# Reading an antibody interface on a MaoC family dehydratase

The binder covers a largely helical, acidic surface of a MaoC family dehydratase. Glutamates and aspartates lie beside an arginine, while two methionines and a phenylalanine offer nonpolar footholds.

Target: MSERFEKTVTDRDIEMFGEVSGDMNPVHFDEEYARKTIFRGRVAHGVLCLSYISTVLGMKMPGPGTIFVSANSRFKAPVRIGDTVVTICTVREVLEEKRRVLFDCVCKVGDIQVVEGEAWVMAPARPKP

Starting antibody Fv: VH: QVQLQESGPGLVAPSQSLSITCTVSGFSLTNDFVNWVRQPPGKGLEWLGMIWGSGSTYYNSALKSRLSISKDNSKSQVFLKMNSLHTDDTARYYCARLMFKLGRYWGQGTTLTVSS VL: DIVLTQSPASLSASVGETVTITCRASGNIDEMLAWYQQKQGKSPQLLVYYASNLADGVPSRFSGSGSGTQYSLKINSLQPDDFGSYYCQHRSSNSATFGGGTKLEIK

Predicted complex (target, then binder):
């Protein structure tokens, strides 16, 4: 059982994320600086992609009322302005008595996996009739 | 509180060079950026260039050959230099932060007159 | 390089009227547009950022709208203090540009 979210990263997204997070690292904003790094150009904040995982879990499955318990992730490749990121979260384990669900989480750009990880969440209580 | 304040020579002869200083407070030049904007009398606003916290500079392409922007982080100062002045360079010169709601922060401007 | 075309260049209106100023971008700017008011002899003052967000302290009779390449600033129920010049502005990581301005005069 899985859900997905698709987002094309724009220059506006990077500016807004920098403002809200305070992360104004020049590798995200300054093209001349970024070109001289190992990335050879501007890259999105890695944690911006983690926010797309939060979108899937918090808005789609399990959806509203979901609480992050813990998460881990590994950044596999950079995301650039103009890339379309597809985020997929797949149920791996359900602990119904504790309302805990373990998800496998992946972010992709085309065939390239840019983020991999897992998240434990507490699912919302089931609505009573 | 964020403040920017320009200071410059006021009057300069044609063919000479301009140097204007923007002194800032309430934010760090290492983590932010400053833009230069000018306004000739009775005319609109013209962006001149900017400097990032990293030290990278970008310029208005029409003026690029005559402009230089630099800074001194320890003195909280940004410098605008312009060579080969013409009477058309007569304007009020501003330093400002031009990003989102930070666009509320402008210096009061300093007037440069290029005349013999 | 993005070019902003503002219209009208000048506008006469009476107190109490509603006016609209437009700004057209030469390419998609994704709502990365600000509006400024400038009184004679003063620094520009921010009215709107991100096309539609009203800056702190700006009266609600001002509003911005638009997307893509087409943007506008609307001023409802003009007050005497609203007369002056208005500029749209776009910025990227390596450049900025202003519209040519609109002078709003009392009729």
């Amino acid at each position: 059982m899985s859900e997905r979210f698709e987002k094309t990263v724009t220059d506006r997204d990077i500016e807004m994320f920098g403002e809200v997070s305070g992360d104004m690292n020049p590798v995200h904003f300054d093209e001349e600086y970024a070109r001289k790094t190992i990335f050879r150009g501007r890259v999105a904040h890695g944690v911006l992609c983690l926010s797309y995982i939060s979108t899937v879990l918090g808005m789609k499955m399990p959806g509203p009322g979901t609480i992050f318990v813990s998460a881990n992730s590994r950044f596999k490749a950079p995301v650039r302005i103009g890339d379309t990121v597809v985020t997929i979260c797949t149920v791996r384990e359900v602990l119904e008595e504790k309302r805990r669900v373990l998800f496998d989480c992946v972010c992709k750009v085309g065939d390239i996996q840019v983020v991999e990880g897992e998240a434990w969440v507490m699912a919302p209580a089931r609505p009573k009739p | 509180q964020v403040q920017l304040q320009e200071s410059g020579p006021g009057l300069v002869a044609p063919s000479q060079s301009l140097s204007i200083t923007c002194t800032v407070s309430g934010f760090s030049l290492t983590n932010d950026f400053v833009n230069w904007v000018r306004q000739p009398p009775g005319k609109g606003l013209e962006w001149l260039g900017m400097i990032w916290g990293s030290g990278s500079t970008y310029y208005n392409s029409a003026l690029k050959s005559r402009l230089s922007i630099s800074k001194d982080n320890s003195k909280s100062q940004v410098f605008l230099k312009m060579n080969s002045l013409h009477t058309d360079d007569t304007a009020r010169y501003y330093c400002a932060r031009l990003m989102f709601k930070l666009g509320r922060y402008w210096g009061q401007g300093t007037t440069l007159t290029v005349s013999s | 390089d993005i070019v902003l075309t503002q219209s009208p260049a000048s506008l006469s209106a009476s107190v109490g009227e509603t006016v609209t100023i437009t700004c057209r971008a030469s390419g998609n700017i994704d709502e990365m547009l600000a509006w400024y008011q400038q009184k004679q002899g003063k620094s520009p003052q921010l009215l709107v950022y991100y096309a539609s967000n009203l800056a702190d302290g700006v009266p609600s009779r001002f509003s911005g709208s638009g997307s893509g390449t087409q943007y506008s600033l609307k001023i409802n129920s003009l007050q005497p203090d609203d007369f002056g010049s208005y500029y749209c502005q776009h910025r990227s990581s390596n450049s900025a540009t202003f519209g040519g301005g609109t002078k709003l005069e009392i009729k």

Binder residues carry HC or LC for the heavy or light chain, and unprefixed residues belong to the target. Numbering is sequential along each chain and follows no antibody scheme. All structures and shifts in binding are computed predictions, unconfirmed by measurement. Each step changes the parent sequence, meaning the best design so far.

## Step 1: HC F100H + LC Y50K

HC Phe100 in CDR-H3 grazes Glu15 and Glu19, while LC Tyr50 in CDR-L2 rests against Met16. Predicted affinity is far lower than for the parent sequence. No reliable pose emerges. Lysine may replace the aromatic packing poorly, but the two changes cannot be separated.

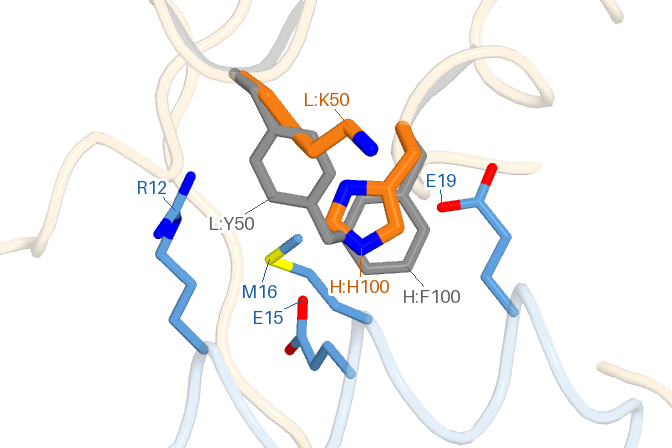
LC Y50K + HC F100H near Arg12, Glu15, Met16 and Glu19, with old side chains gray, new ones orange and target residues blue. Only one of the repeated predictions is pictured each time, with dashes for its possible hydrogen bonds; the text follows the consensus of the predictions, so the two can differ.

## Step 2: HC S54Y + LC R91L

HC Ser54 in CDR-H2 touches Pro26 and Tyr33 and hydrogen-bonds to Asp30. LC Arg91 in CDR-L3 forms a salt bridge with Glu15. Modelled binding falls far short of the parent sequence, with no dependable structure. Leucine cannot keep the bridge, and tyrosine may crowd its site.

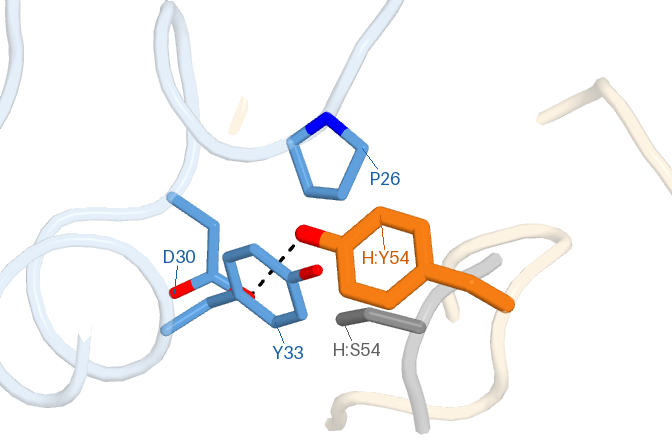
HC S54Y beside Pro26, Asp30 and Tyr33.

## Step 3: LC D30T

LC Asp30 in CDR-L1 lies against Arg12. With threonine there, the predicted interaction loses strength. A negative charge near the arginine disappears, but the pose is too uncertain for contacts to explain the loss.

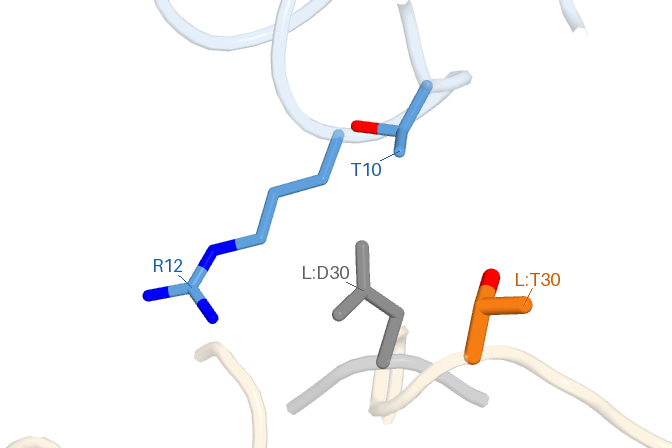
LC D30T near Thr10 and Arg12.

## Step 4: HC S56R + HC T57N + HC F100Y + LC S93E

HC Ser56 hydrogen-bonds to Asp30, and LC Ser93 to the Phe29 backbone. HC Thr57 brushes Glu32, as HC Phe100 does Glu15 and Glu19. Computed binding is severely impaired, and the placement is unresolved. Losing small hydrogen-bonding side chains is one possible cause.

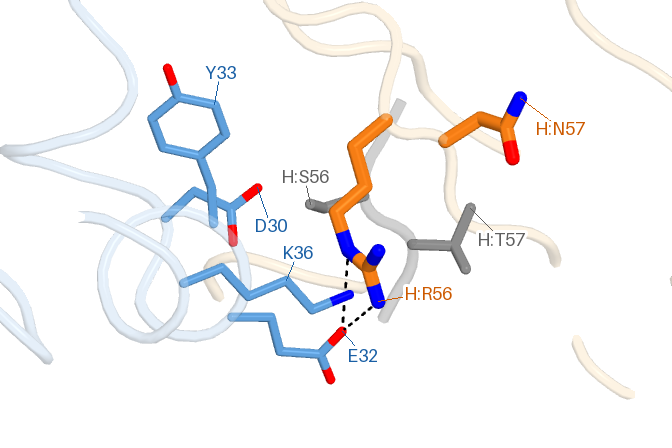
HC S56R + HC T57N near Asp30, Glu32, Tyr33 and Lys36.

## Step 5: HC K101I + LC D30H

HC Lys101 just reaches Glu19, and LC Asp30 contacts Arg12. In the prediction, this variant binds neither better nor worse, so the parent sequence stays.

HC Ile101 packs against Met16 and Glu19 and hydrogen-bonds to Glu19 through its backbone, while LC Tyr50 gains a bond to Glu15. However, LC His30 makes no lasting contact and LC Glu31 loses its salt bridge to Arg12. Gains and losses plausibly cancel.

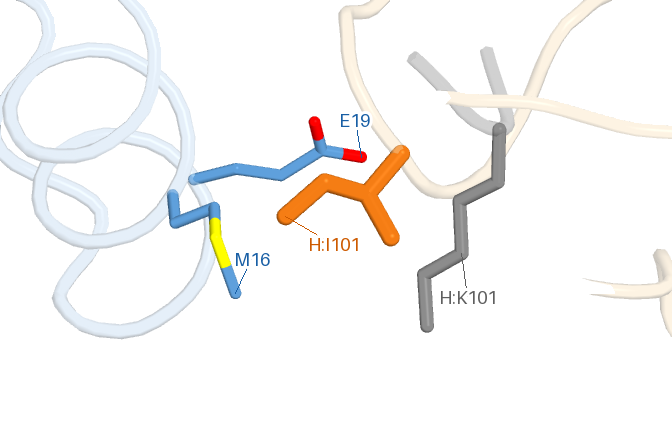
HC K101I near Met16 and Glu19, with the old binder superimposed on the new pose.

## Step 6: HC S56R + HC Y58L + LC D30E + LC S93R

HC Ser56 and HC Tyr58 hydrogen-bond to Asp30, and the tyrosine also bonds to the backbone of Glu31 and Glu32. LC Asp30 meets Arg12, and LC Ser93 the Phe29 backbone. Predicted affinity declines sharply, without a trustworthy pose. Extra positive charge apparently cannot replace well-placed hydroxyls, even on an acidic surface.

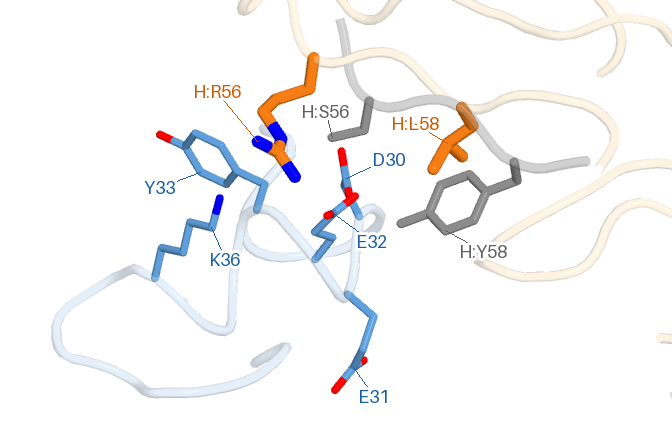
HC S56R + HC Y58L near Asp30, Glu31 and Glu32.

## Step 7: HC F100G

Glycine removes the ring of HC Phe100, which only skims Glu15 and Glu19. Predicted affinity is higher, and this variant becomes the parent sequence.

HC Gly100 hardly contacts Glu19, but LC Tyr50 gains a hydrogen bond to Glu15. Removing a bulky nonpolar group beside two carboxylates may let neighbouring loops settle better.

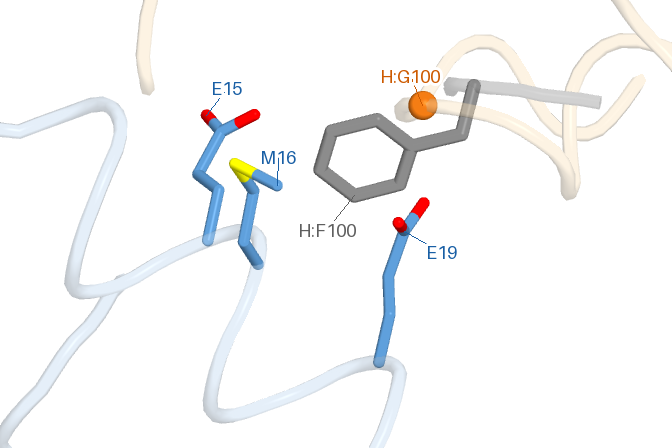
HC F100G near Glu15, Met16 and Glu19.

## Step 8: HC W52F + HC S54W + LC M32F + LC Y50F

HC Trp52 covers Phe29 and Asp30, and HC Ser54 bonds to Asp30. LC Met32 lies against Asp11, Arg12 and Glu15, and LC Tyr50 bonds to Glu15. Modelled binding greatly underperforms the parent sequence, with no credible pose. The lost hydroxyls or the reshaped packing could be responsible.

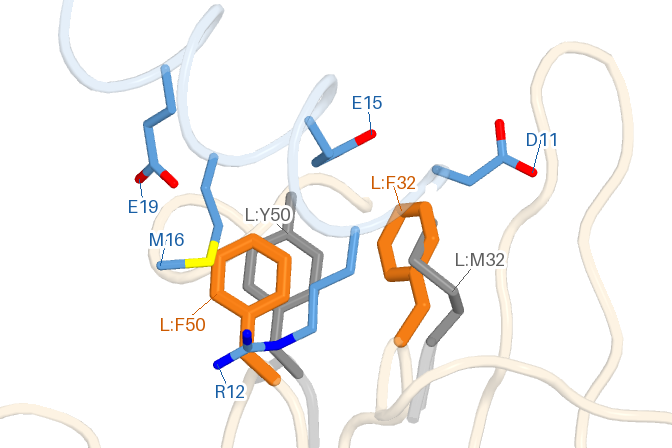
LC Y50F + LC M32F near Asp11, Arg12, Glu15 and Met16.

## Step 9: HC K101L

HC Lys101 now packs against Glu19 and hydrogen-bonds to it through its own backbone. With leucine, the computed interaction weakens. HC Leu101 touches Met16 and Glu19 but lacks that bond, which isoleucine made in step 5. Backbone placement may matter more here than added nonpolar contact.

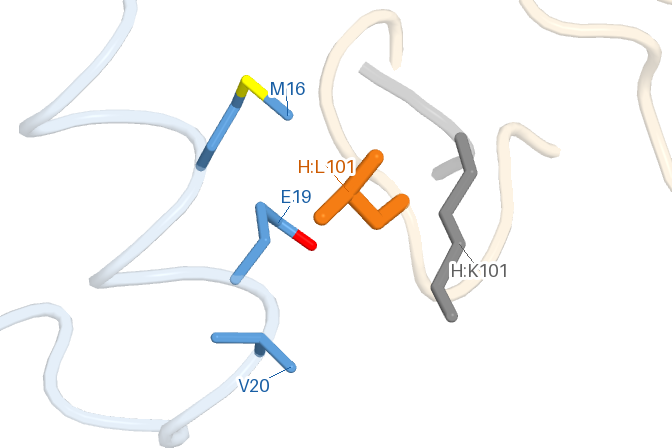
HC K101L beside Met16, Glu19 and Val20.

## Step 10: LC N53E

LC Asn53 in CDR-L2 lightly touches Met16. Predicted binding is essentially unchanged, and the change is not kept. LC Glu53 forms a salt bridge with Arg12, whose benefit may be offset by the cost of stripping water from both charges.

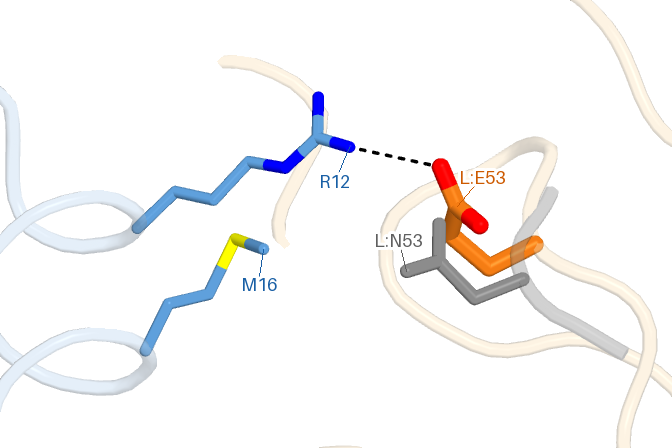
LC N53E near Arg12 and Met16.

## Step 11: HC S54G

HC Ser54 contacts Pro26 and Tyr33 and bonds to Asp30. The glycine variant looks like an equivalent binder in the model and is set aside. Only a faint contact with Asp30 remains, suggesting that this serine's hydrogen bond is dispensable.

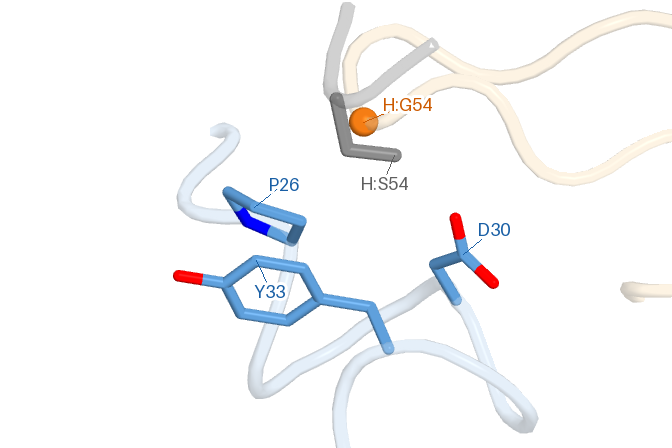
HC S54G beside Pro26, Asp30 and Tyr33.

## Step 12: HC S56Y + HC K101R

HC Ser56 bonds to Asp30, and HC Lys101 engages Glu19. Expected affinity declines. HC Tyr56 spreads over Asp30, Glu32, Tyr33 and Lys36, bonding to Lys36 instead of Asp30. HC Arg101 keeps the backbone bond to Glu19 but loses the packing. Either loss may outweigh the broader contact.

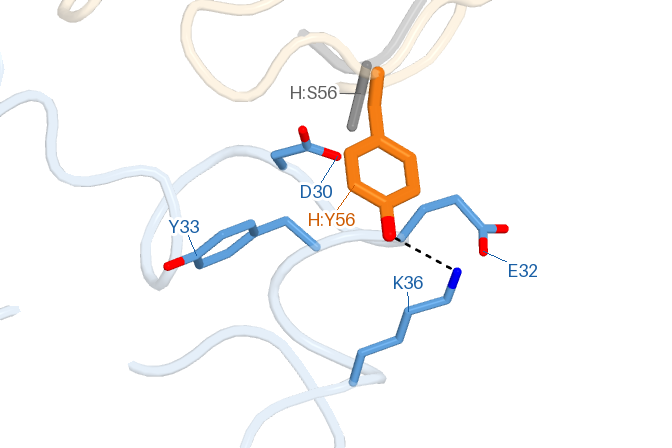
HC S56Y near Asp30, Glu32, Tyr33 and Lys36.

## Step 13: HC F33W + HC S54D + LC Y50F + LC N53Y

HC Phe33 in CDR-H1 rests on Met24, and LC Asn53 grazes Met16. HC Ser54 and LC Tyr50 bond to Asp30 and Glu15, respectively. Predicted affinity is far lower, and the geometry is uncertain. Possible causes include repulsion between HC Asp54 and Asp30, and the missing tyrosine hydroxyl.

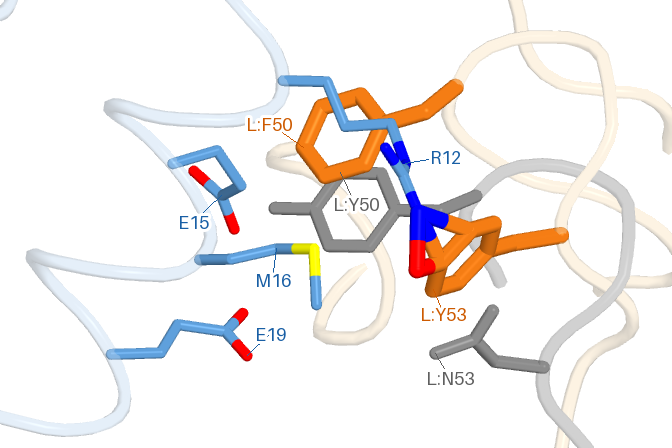
LC Y50F + LC N53Y near Arg12, Glu15 and Met16.

## Step 14: HC Y58F + LC E31P

HC Tyr58 bonds to Asp30 and the Glu32 backbone, while LC Glu31 pairs with Arg12. Computed binding trails the parent sequence by a wide margin, with no reliable placement. Phenylalanine lacks the bonding hydroxyl, and proline removes a charge and constrains its loop, so either could contribute.

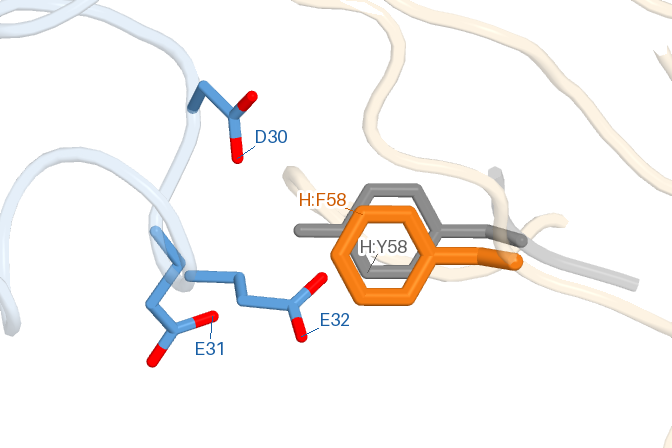
HC Y58F beside Asp30, Glu31 and Glu32.

## Step 15: HC N31R + LC D30T + LC N53E + LC S92Y

HC Asn31, LC Asp30 and LC Asn53 only brush Met24, Arg12 and Met16, respectively. LC Ser92 has no stable contact. The predicted interaction gains strength, and all four changes enter the parent sequence.

LC Tyr92 hydrogen-bonds to Glu31, and LC Glu53 takes over the Arg12 salt bridge from LC Glu31. HC Arg31 grazes Gly22 and Met24, while LC Thr30 holds no steady contact. Alone, LC D30T was unfavorable and LC N53E neutral, so the gain probably involves the other two changes or the combination.

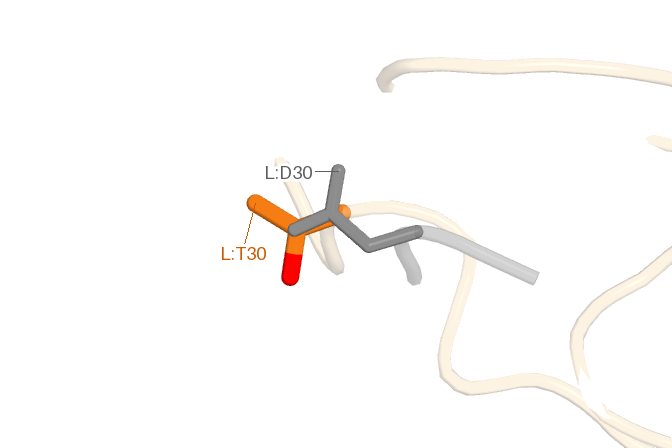
LC D30T, with no target residue close enough to draw.

## Step 16: HC D32Y + HC T57P

Neither HC Asp32 in CDR-H1 nor HC Thr57 in CDR-H2 consistently touches the target. Modelled binding is improved, and both changes are carried forward.

HC Tyr32 hydrogen-bonds to Glu19 and packs against Glu19 and Met24. HC Arg31 also settles onto Met24 as HC Phe33 leaves it. Swapping a carboxylate for an aromatic hydrogen-bond donor plausibly suits this patch, though HC Pro57 could help by stiffening its loop without touching the target.

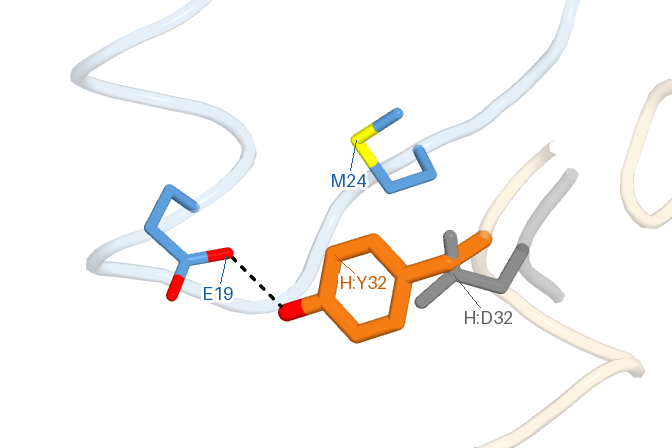
HC D32Y beside Glu19 and Met24.

## Step 17: HC R31Y + HC F33L + HC Y58E + HC L102I

HC Arg31 bonds to the Gly22 backbone and contacts Met24. HC Tyr58 engages Asp30 and Glu32, HC Leu102 skims Glu19, and HC Phe33 has no lasting contact. The variant looks like a far worse binder in the prediction, and its pose is unresolved. Placing glutamate beside Asp30 and Glu32 is a likely liability, though it is not isolated.

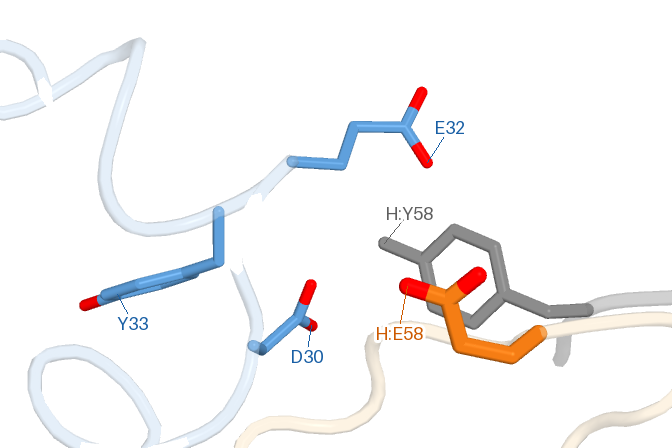
HC Y58E near Asp30, Glu32 and Tyr33.

## The resulting design

The best design comes from step 16: VH: QVQLQESGPGLVAPSQSLSITCTVSGFSLTRYFVNWVRQPPGKGLEWLGMIWGSGSPYYNSALKSRLSISKDNSKSQVFLKMNSLHTDDTARYYCARLMGKLGRYWGQGTTLTVSS VL: DIVLTQSPASLSASVGETVTITCRASGNITEMLAWYQQKQGKSPQLLVYYASELADGVPSRFSGSGSGTQYSLKINSLQPDDFGSYYCQHRYSNSATFGGGTKLEIK

It carries HC N31R + HC D32Y + HC T57P + HC F100G + LC D30T + LC N53E + LC S92Y. Its predicted binding is far better than that of the starting design, with moderate confidence in the modelled interface.

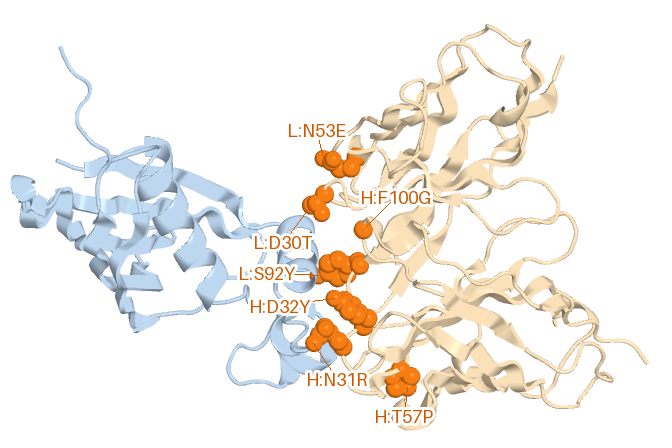
The final complex, with the target pale blue, the binder pale orange and side chains that differ from the start as orange spheres.

## What this target wants

The predictions favor tyrosines that combine packing with hydrogen bonds to carboxylates: HC Tyr32 at Glu19, HC Tyr58 at Asp30 and LC Tyr50 at Glu15. They also favor matched charges, with LC Arg91 facing Glu15 and LC Glu53 facing Arg12.

Large nonpolar side chains supply further packing, with HC Trp52 on Phe29, HC Met99 on Met24 and LC Met32 along Arg12. Polar groups complete the interface: HC Arg31 bonds to the Gly22 backbone, LC Tyr92 to Glu31 and Arg42, LC Ser93 to the Phe29 and Glu31 backbones, and LC Asn94 to Asp30. In CDR-H3, the predictions prefer glycine to phenylalanine at HC position 100, and lysine to leucine at HC position 101.

They disfavor bulky residues at HC positions 54 and 56, new acids facing Asp30, and replacement of HC Tyr58, LC Tyr50, LC Arg91 or LC Ser93. These cautions all come from combined changes, so the share of each position remains uncertain.